# Shaping a nanobody against a HypC-family chaperone

A histidine sits on a strand of our target, among hydrophobic neighbours, with a ring that offers both a packing surface and a hydrogen-bonding partner. The target is a HypC/HybG/HupF family hydrogenase formation chaperone from Pseudomonadota, and the binder is a 125-residue nanobody.

Target sequence: MCLAVPAQIISLDGTLAVAEMSGVKKQIDVTLTPEVVPGDWVVVHVGYALQRIDPLKAQETLAAMRTAGNLGSDAMAAS

Starting nanobody: QVQLVESGGGVVQPGRSLRLSCAASGSLSGVVFIGWYRQAPGKQRELVASILTYNGETNYADSVKGRFTISRDNSKNTMYLQMNSLKPEDTAVYYCYALKVYGSGGYIDDIYIYWGQGTQVTVSS

A model of the two together, with the target as the first chain:
Amino acid sequence: MCLAVPAQIISLDGTLAVAEMSGVKKQIDVTLTPEVVPGDWVVVHVGYALQRIDPLKAQETLAAMRTAGNLGSDAMAAS
Amino acid sequence: QVQLVESGGGVVQPGRSLRLSCAASGSLSGVVFIGWYRQAPGKQRELVASILTYNGETNYADSVKGRFTISRDNSKNTMYLQMNSLKPEDTAVYYCYALKVYGSGGYIDDIYIYWGQGTQVTVSS
Repeated sequence: MCLAVPAQIISLDGTLAVAEMSGVKKQIDVTLTPEVVPGDWVVVHVGYALQRIDPLKAQETLAAMRTAGNLGSDAMAAS
Repeated sequence: QVQLVESGGGVVQPGRSLRLSCAASGSLSGVVFIGWYRQAPGKQRELVASILTYNGETNYADSVKGRFTISRDNSKNTMYLQMNSLKPEDTAVYYCYALKVYGSGGYIDDIYIYWGQGTQVTVSS
């Protein structure tokens, strides 16, 4: 269960993007974040990019998730 | 801050229906998703249904698709989960949630996940 997970945008096609999430490429919807470009980091919930996240903050979040196992639902909620 | 209060849980026989309600209050600006998770004993909390507040698009877990319907009444800041054809495997504590994004300049400063207190749904003979 992953409530909100950082992902890096790899490519874009209209409202769809391929993003890398924990080493796996997945298609996500970027309707909410029309400004993103390849290389940007976003936070993803139920297949939607919610907003861009600073790359350093994304890496910190991912590191926290790896240490705590699969706590994606709480990683961004702790802020 | 967002406050969420669930109601409508109970004990029902298989094949029956229940309707859960979640009343939301507080600072709702920036809430991008609302919906329901559930947690059965000994299992991880799992998504049941969600609404994207921007356009009302709904998402459902495969296990409930076709049986459960999520909806909202924006005039009352209330959302509902209509649960039809209930099965024993639907037994769980049901939590409403709201995902709120704080940010500026097109970047997230913080994401907060708000949870209700939970309401027990038990489906058994």

Every structure and binding effect here is computed, not measured. Numbering runs sequentially along each chain, without an antibody scheme.

The nanobody starts with Phe33, Tyr97 and Leu99 around that histidine, target His45, while its CDR3 loop runs along target residues 50–57. Each mutant is compared with the parent sequence, meaning the best design so far.

## Tyr97→Trp/Asp110→Asn

Does this pair strengthen the nanobody's hold on the target?

Prediction: No, binding gets much weaker.

In CDR3, Tyr97 packs against and hydrogen-bonds to target His45, while Asp110 only grazes target Lys57. The mutant cannot be placed reliably. Tryptophan's bulk may disrupt the histidine contact, but neither substitution is tested alone.

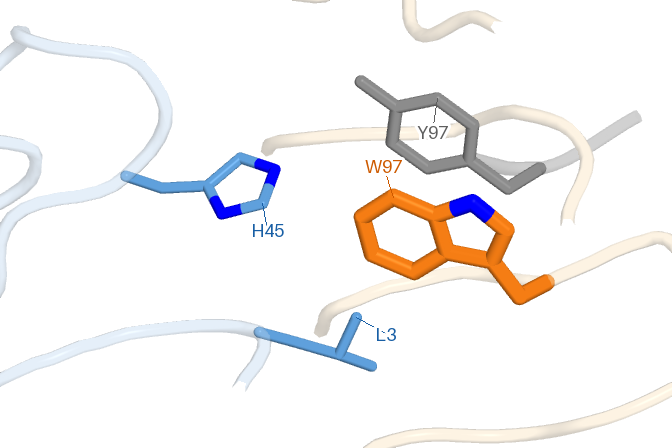
Tyr97→Trp near target Leu3 and His45, with the old side chain gray, the new one orange and target residues blue. Here and below, any dashes link polar atoms that lie close in one sampled model; a bond that most other predictions lack is treated as absent in the text.

## Tyr97→Phe/Tyr112→Asn

What's the likely effect of changing these CDR3 tyrosines?

Prediction: Likely a loss in binding.

Phenylalanine lacks the hydroxyl available for bonding to target His45, and asparagine removes the ring resting on target Ser79. Either could matter, and no dependable pose emerges to separate them.

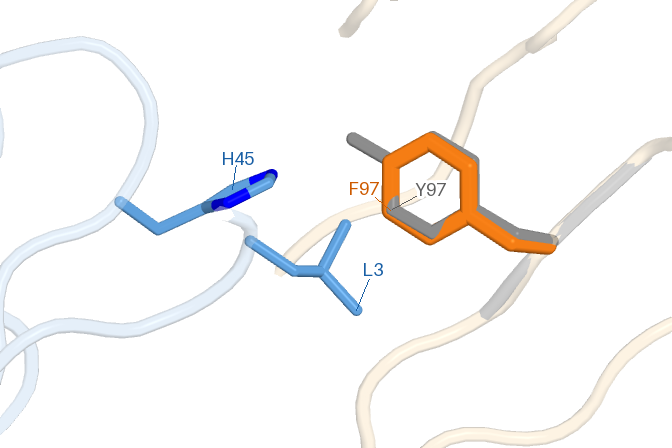
Tyr97→Phe laid onto the parent's pose, with target Leu3 and His45.

## Leu52→Val

Would we regret ordering this CDR2 substitution?

Prediction: Not really; binding is about unchanged.

Valine keeps leucine's contacts with target Leu32 and Tyr48, so a smaller hydrophobic group seems sufficient. Binder Glu57 also comes near the like-charged target Asp29. We keep the parent sequence.

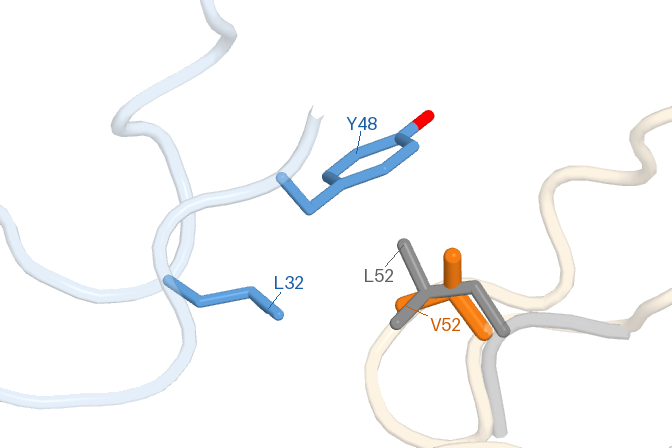
Leu52→Val beside target Leu32 and Tyr48.

## Leu99→Val/Gly106→Ser

Is this CDR3 pair a help, a hindrance, or neither?

Prediction: Neither, really.

Position 99 goes from packing on target His45 and Leu50 to skimming Leu3 and Leu50, and position 106 loses its backbone hydrogen bond to target Arg52. New packing elsewhere, including binder Ile111 on target Leu50 and Gln51, may compensate. The pair is not kept.

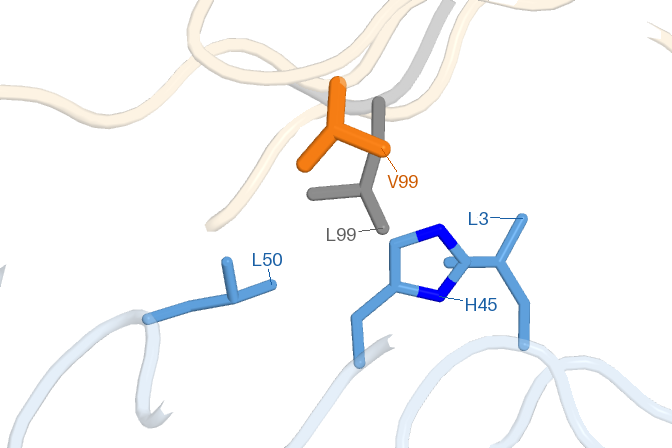
Leu99→Val with target Leu3, His45 and Leu50.

## Ile108→Pro

Does proline here in CDR3 tighten the hold?

Prediction: No, binding stays roughly where it is.

Ile108 packs on target Val43, Gln51 and Arg52 and pairs with Arg52 backbone to backbone. Proline, which has no amide hydrogen, loses that bond and settles against target Ile53 and Lys57. The loop apparently has another workable arrangement, but isoleucine stays.

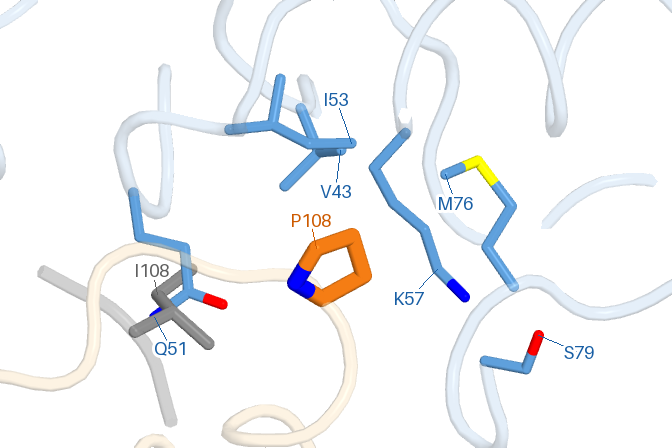
Ile108→Pro, with the old binder laid onto the new pose, near target Val43, Gln51, Ile53 and Lys57.

## Phe33→Pro/Tyr107→Val

What should we expect from replacing these two aromatics?

Prediction: Likely a large loss in binding.

Phe33 in CDR1 lies against target His45, Val46, Tyr48 and Leu50, and Tyr107 in CDR3 covers target Arg52, Ile53 and Asp54. The mutant has no convincing pose, perhaps because two broad packing surfaces vanish together.

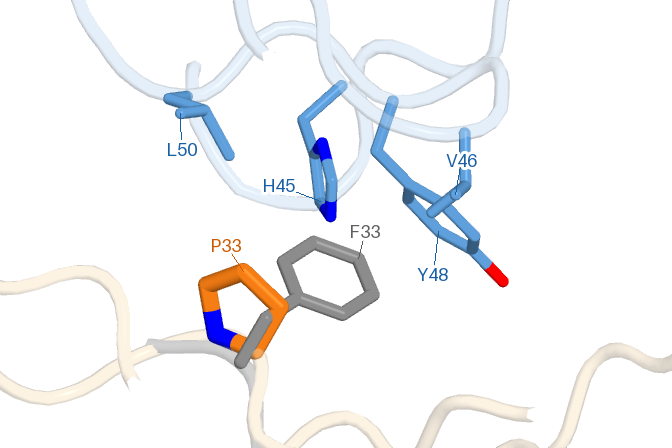
Phe33→Pro laid onto the parent's pose, with target His45, Val46, Tyr48 and Leu50.

## Leu52→Arg

Is arginine here an order we'd regret?

Prediction: Probably; binding gets worse.

Leucine and valine both pack on target Leu32 and Tyr48, whereas arginine yields no reliable complex. A long, charged side chain seems ill suited to this hydrophobic patch, even with target Asp29 nearby.

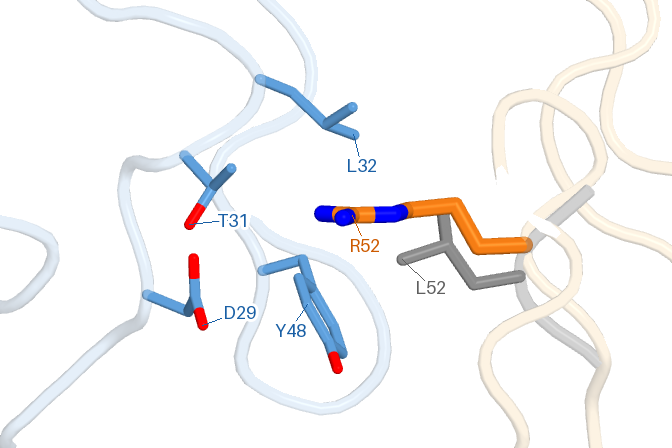
Leu52→Arg among target Asp29, Thr31, Leu32 and Tyr48.

## Ile113→Val

What's the verdict on this CDR3 substitution?

Prediction: A help.

Valine retains isoleucine's contacts with target Leu3 and Ala77, and binder Tyr97 now reaches Leu3 too. Removing a methyl group may let this cluster settle closer. The mutant becomes the parent sequence.

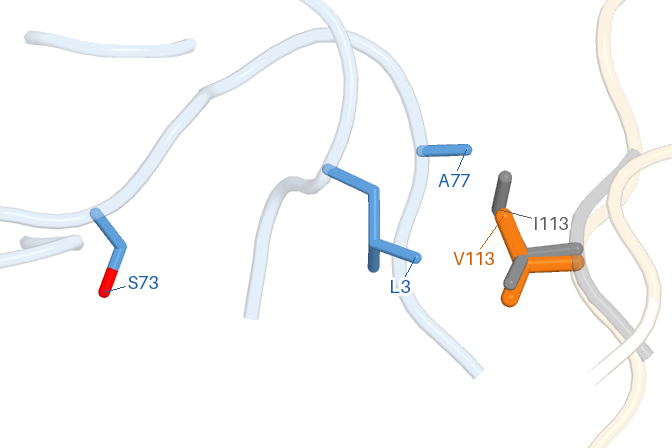
Ile113→Val near target Leu3, Ser73 and Ala77.

## Tyr97→Asn

Does asparagine here strengthen binding?

Prediction: No, binding gets far weaker.

Tyr97 packs on target Leu3 and His45 and hydrogen-bonds to the latter. Asparagine can form hydrogen bonds but lacks the ring and the reach, and the model finds no trustworthy pose. With the paired tryptophan and phenylalanine results, this suggests that tyrosine's shape and hydroxyl work together.

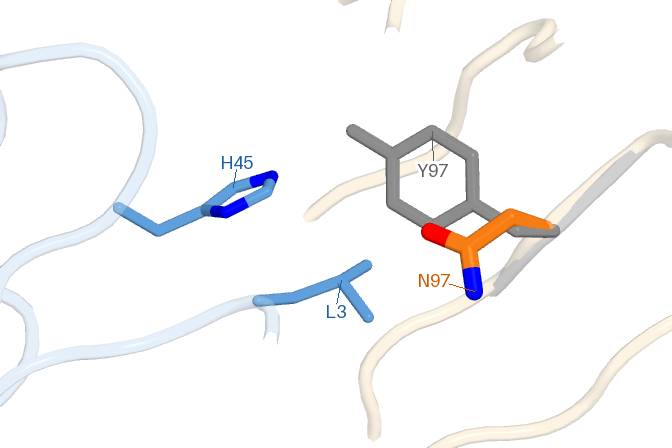
Tyr97→Asn laid onto the parent's pose, with target Leu3 and His45.

## Phe33→Ser

What's the likely effect of serine here in CDR1?

Prediction: Likely no real change.

Serine gives up target Val46, Tyr48 and Leu50, but still touches His45 and adds a hydrogen bond to it. Binder Glu57 and Asn59 pick up packing on target Tyr48 and Val46, which may offset the missing ring. Phenylalanine stays.

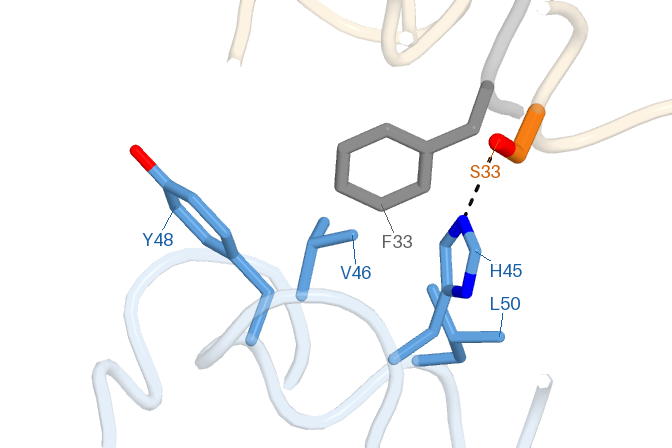
Phe33→Ser with target His45, Val46, Tyr48 and Leu50.

## Phe33→Ile

Would we regret choosing isoleucine instead?

Prediction: Probably; binding gets much worse.

No credible pose remains, so hydrophobicity alone seems insufficient. Branched isoleucine may fit neither as the flat ring does against target His45 and Tyr48, nor as small, hydrogen-bonding serine does.

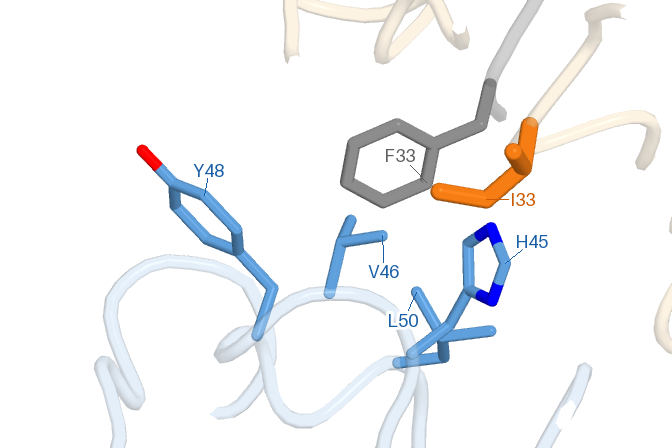
Phe33→Ile with target His45, Val46, Tyr48 and Leu50.

## Val32→Tyr/Phe33→Asn

Does this CDR1 pair help, hinder, or do neither?

Prediction: A major hindrance.

Val32, which only brushes target Leu50, becomes bulky, while position 33 trades its ring for an amide. The complex becomes too uncertain to read contacts from, and we cannot apportion the loss.

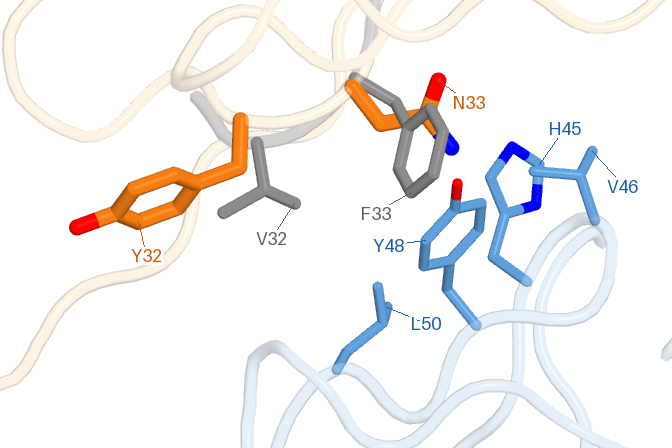
Val32→Tyr/Phe33→Asn laid onto the parent's pose, with target His45, Val46, Tyr48 and Leu50.

## Phe33→Tyr

Does adding a hydroxyl to the ring improve the grip?

Prediction: No, binding weakens sharply.

Again there is no reliable pose. The space phenylalanine occupies among target His45, Val46, Tyr48 and Leu50 may leave no room or partner for a hydroxyl at the ring's tip.

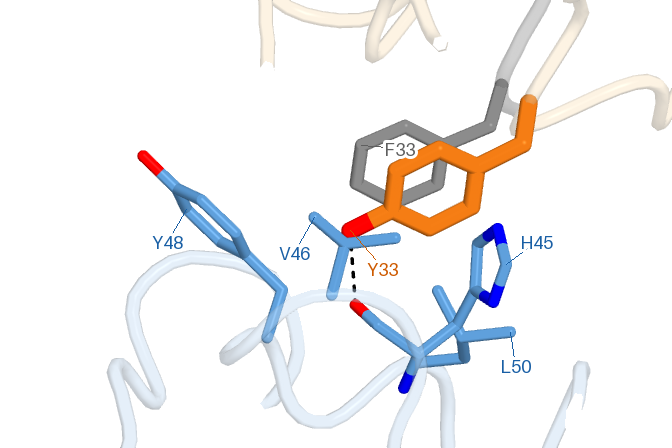
Phe33→Tyr with target His45, Val46, Tyr48 and Leu50.

## Tyr54→His/Leu99→Ile

What is this pair likely to do?

Prediction: Likely a loss in binding.

In CDR2, position 54 stops packing on target Leu32 and only skims Thr31. Ile99 keeps target His45 and Leu50 and adds Leu3, while binder Asp109 loses its backbone bond to target Lys57. The losses may outweigh the gains, though neither substitution is isolated.

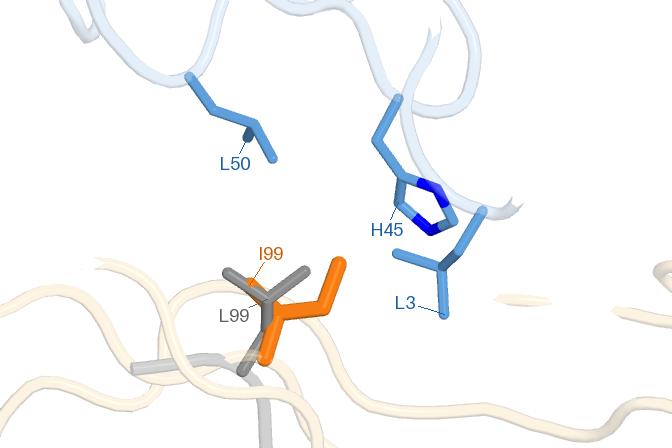
Leu99→Ile with target Leu3, His45 and Leu50.

## Ile108→Pro, with Val113 present

Would we regret ordering proline on this parent sequence?

Prediction: Not really; binding is about the same.

This time proline makes no steady contact, and backbone bonds from binder positions 106, 108 and 109 to target Arg52 and Lys57 disappear. Despite some new packing elsewhere, the contacts do not explain this tolerance. Proline is not kept.

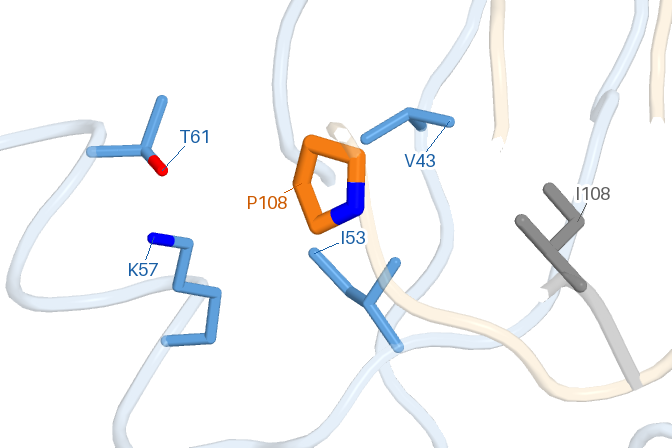
Ile108→Pro, with the old binder laid onto the new pose, near target Val43, Ile53, Lys57 and Thr61.

## Val32→Lys/Tyr102→Asp

What's the verdict on adding these charges to CDR1 and CDR3?

Prediction: A help.

Position 32 still only brushes target Leu50, and position 102 has no steady contact before or after. The benefit may be indirect: binder Asn59 and Val101 gain packing on target Val46 and Gln51, respectively, and binder Tyr107 hydrogen-bonds to target Arg52. Both substitutions are carried forward, with neither credited alone.

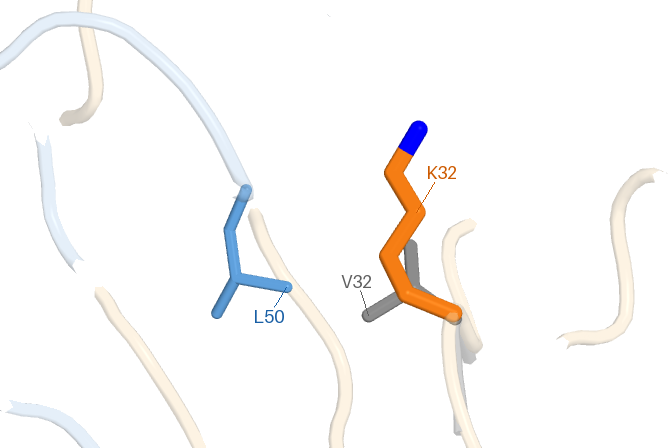
Val32→Lys beside target Leu50.

## Ile108→Val

Does valine here strengthen the hold?

Prediction: Yes, it strengthens binding.

Valine keeps the backbone pairing with target Arg52 and packing on Gln51, trades packing on Val43 and Arg52 for Ile53, and adds a backbone bond to Lys57. It may seat the loop better while preserving the pairing that proline loses. This becomes the parent sequence.

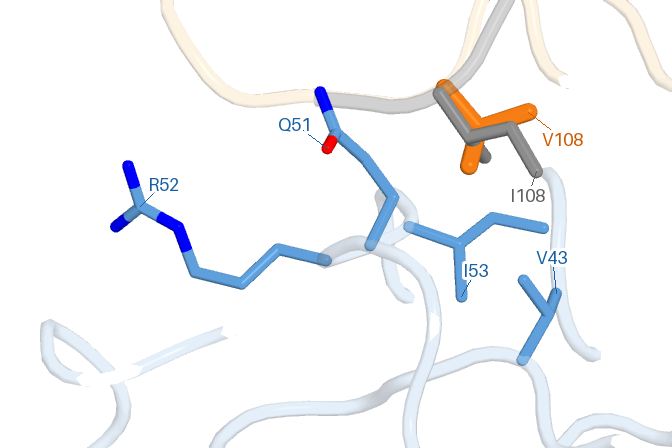
Ile108→Val with target Val43, Gln51, Arg52 and Ile53.

## Val101→Ile/Gly103→Thr

What's the likely effect of enlarging these CDR3 residues?

Prediction: Likely a gain in binding.

Ile101 keeps target Leu50 and Gln51, and Thr103 packs on Gln51, which glycine scarcely reached. Binder Gly106 gains a backbone bond to that glutamine, and binder Lys32 now packs on target Leu50. Fuller coverage of this strand plausibly explains the gain, and both are kept.

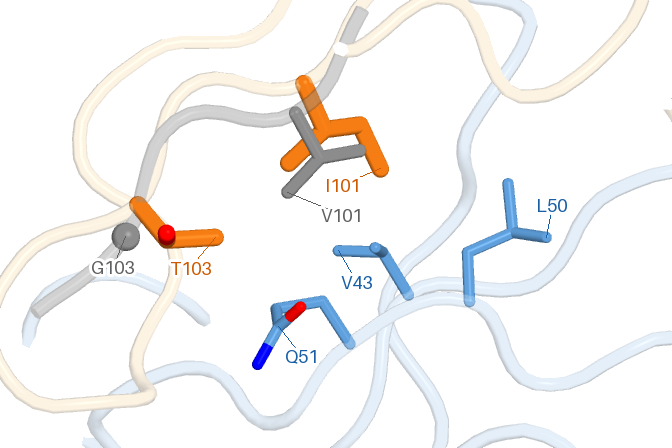
Val101→Ile/Gly103→Thr with target Val43, Leu50 and Gln51.

## Ser50→Phe/Gly106→Leu

Is this pair something we'd regret ordering?

Prediction: Probably; binding gets far worse.

In CDR2, position 50 goes from grazing target Val46 to packing on Val46 and Tyr48, while Leu106 retains the backbone bond to target Gln51. However, binder Lys32, Asn59 and Leu99 lose their packing on target Leu50, Val46 and Ala4, respectively. Added bulk may displace its neighbours, though the contacts hardly explain so large a drop.

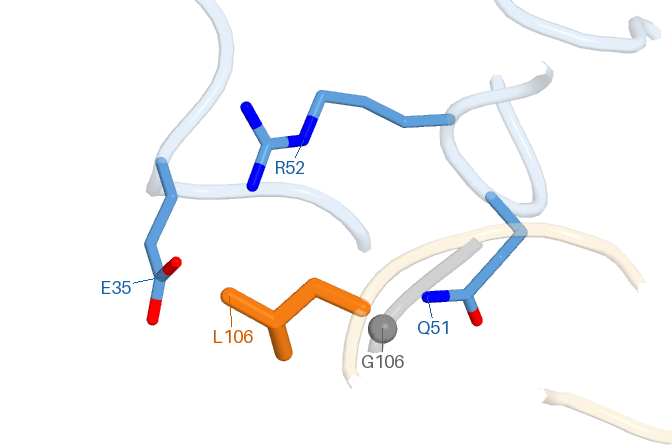
Gly106→Leu near target Glu35, Gln51 and Arg52.

## What this target wants

The best design carries Val32→Lys/Val101→Ile/Tyr102→Asp/Gly103→Thr/Ile108→Val/Ile113→Val. It has a confidently modelled interface and is predicted to bind far better than the start.

Final nanobody: QVQLVESGGGVVQPGRSLRLSCAASGSLSGVKFIGWYRQAPGKQRELVASILTYNGETNYADSVKGRFTISRDNSKNTMYLQMNSLKPEDTAVYYCYALKIDTSGGYVDDIYVYWGQGTQVTVSS

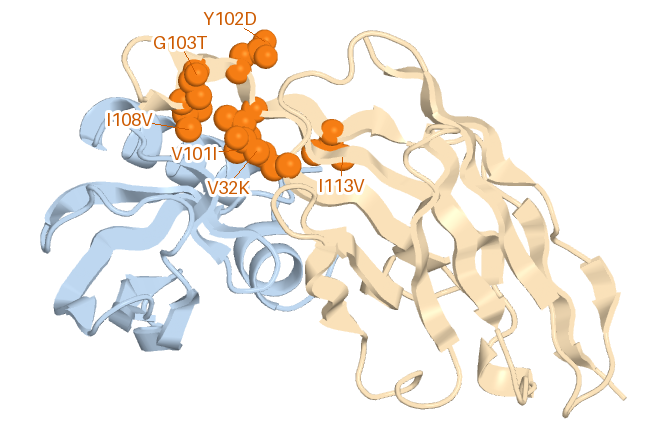
The final complex, with the target pale blue, the binder pale orange and side chains that differ from the start as orange spheres.

Around target His45, the predictions favor tyrosine at binder position 97, for packing and a hydrogen bond, and phenylalanine at 33, with serine a tolerated alternative. Binder position 52 suits leucine or valine against target Leu32 and Tyr48.

Along target residues 50–57, they favor Ile101 and Thr103 together, Tyr107 retained, and a compact valine at 108 with its backbone paired to target Arg52. Valine also suits binder position 113, against target Leu3, and Lys32 with Asp102 helps as a pair.

They argue against asparagine at binder position 97, isoleucine or tyrosine at 33, arginine at 52, and bulky residues at 50 and 106 together.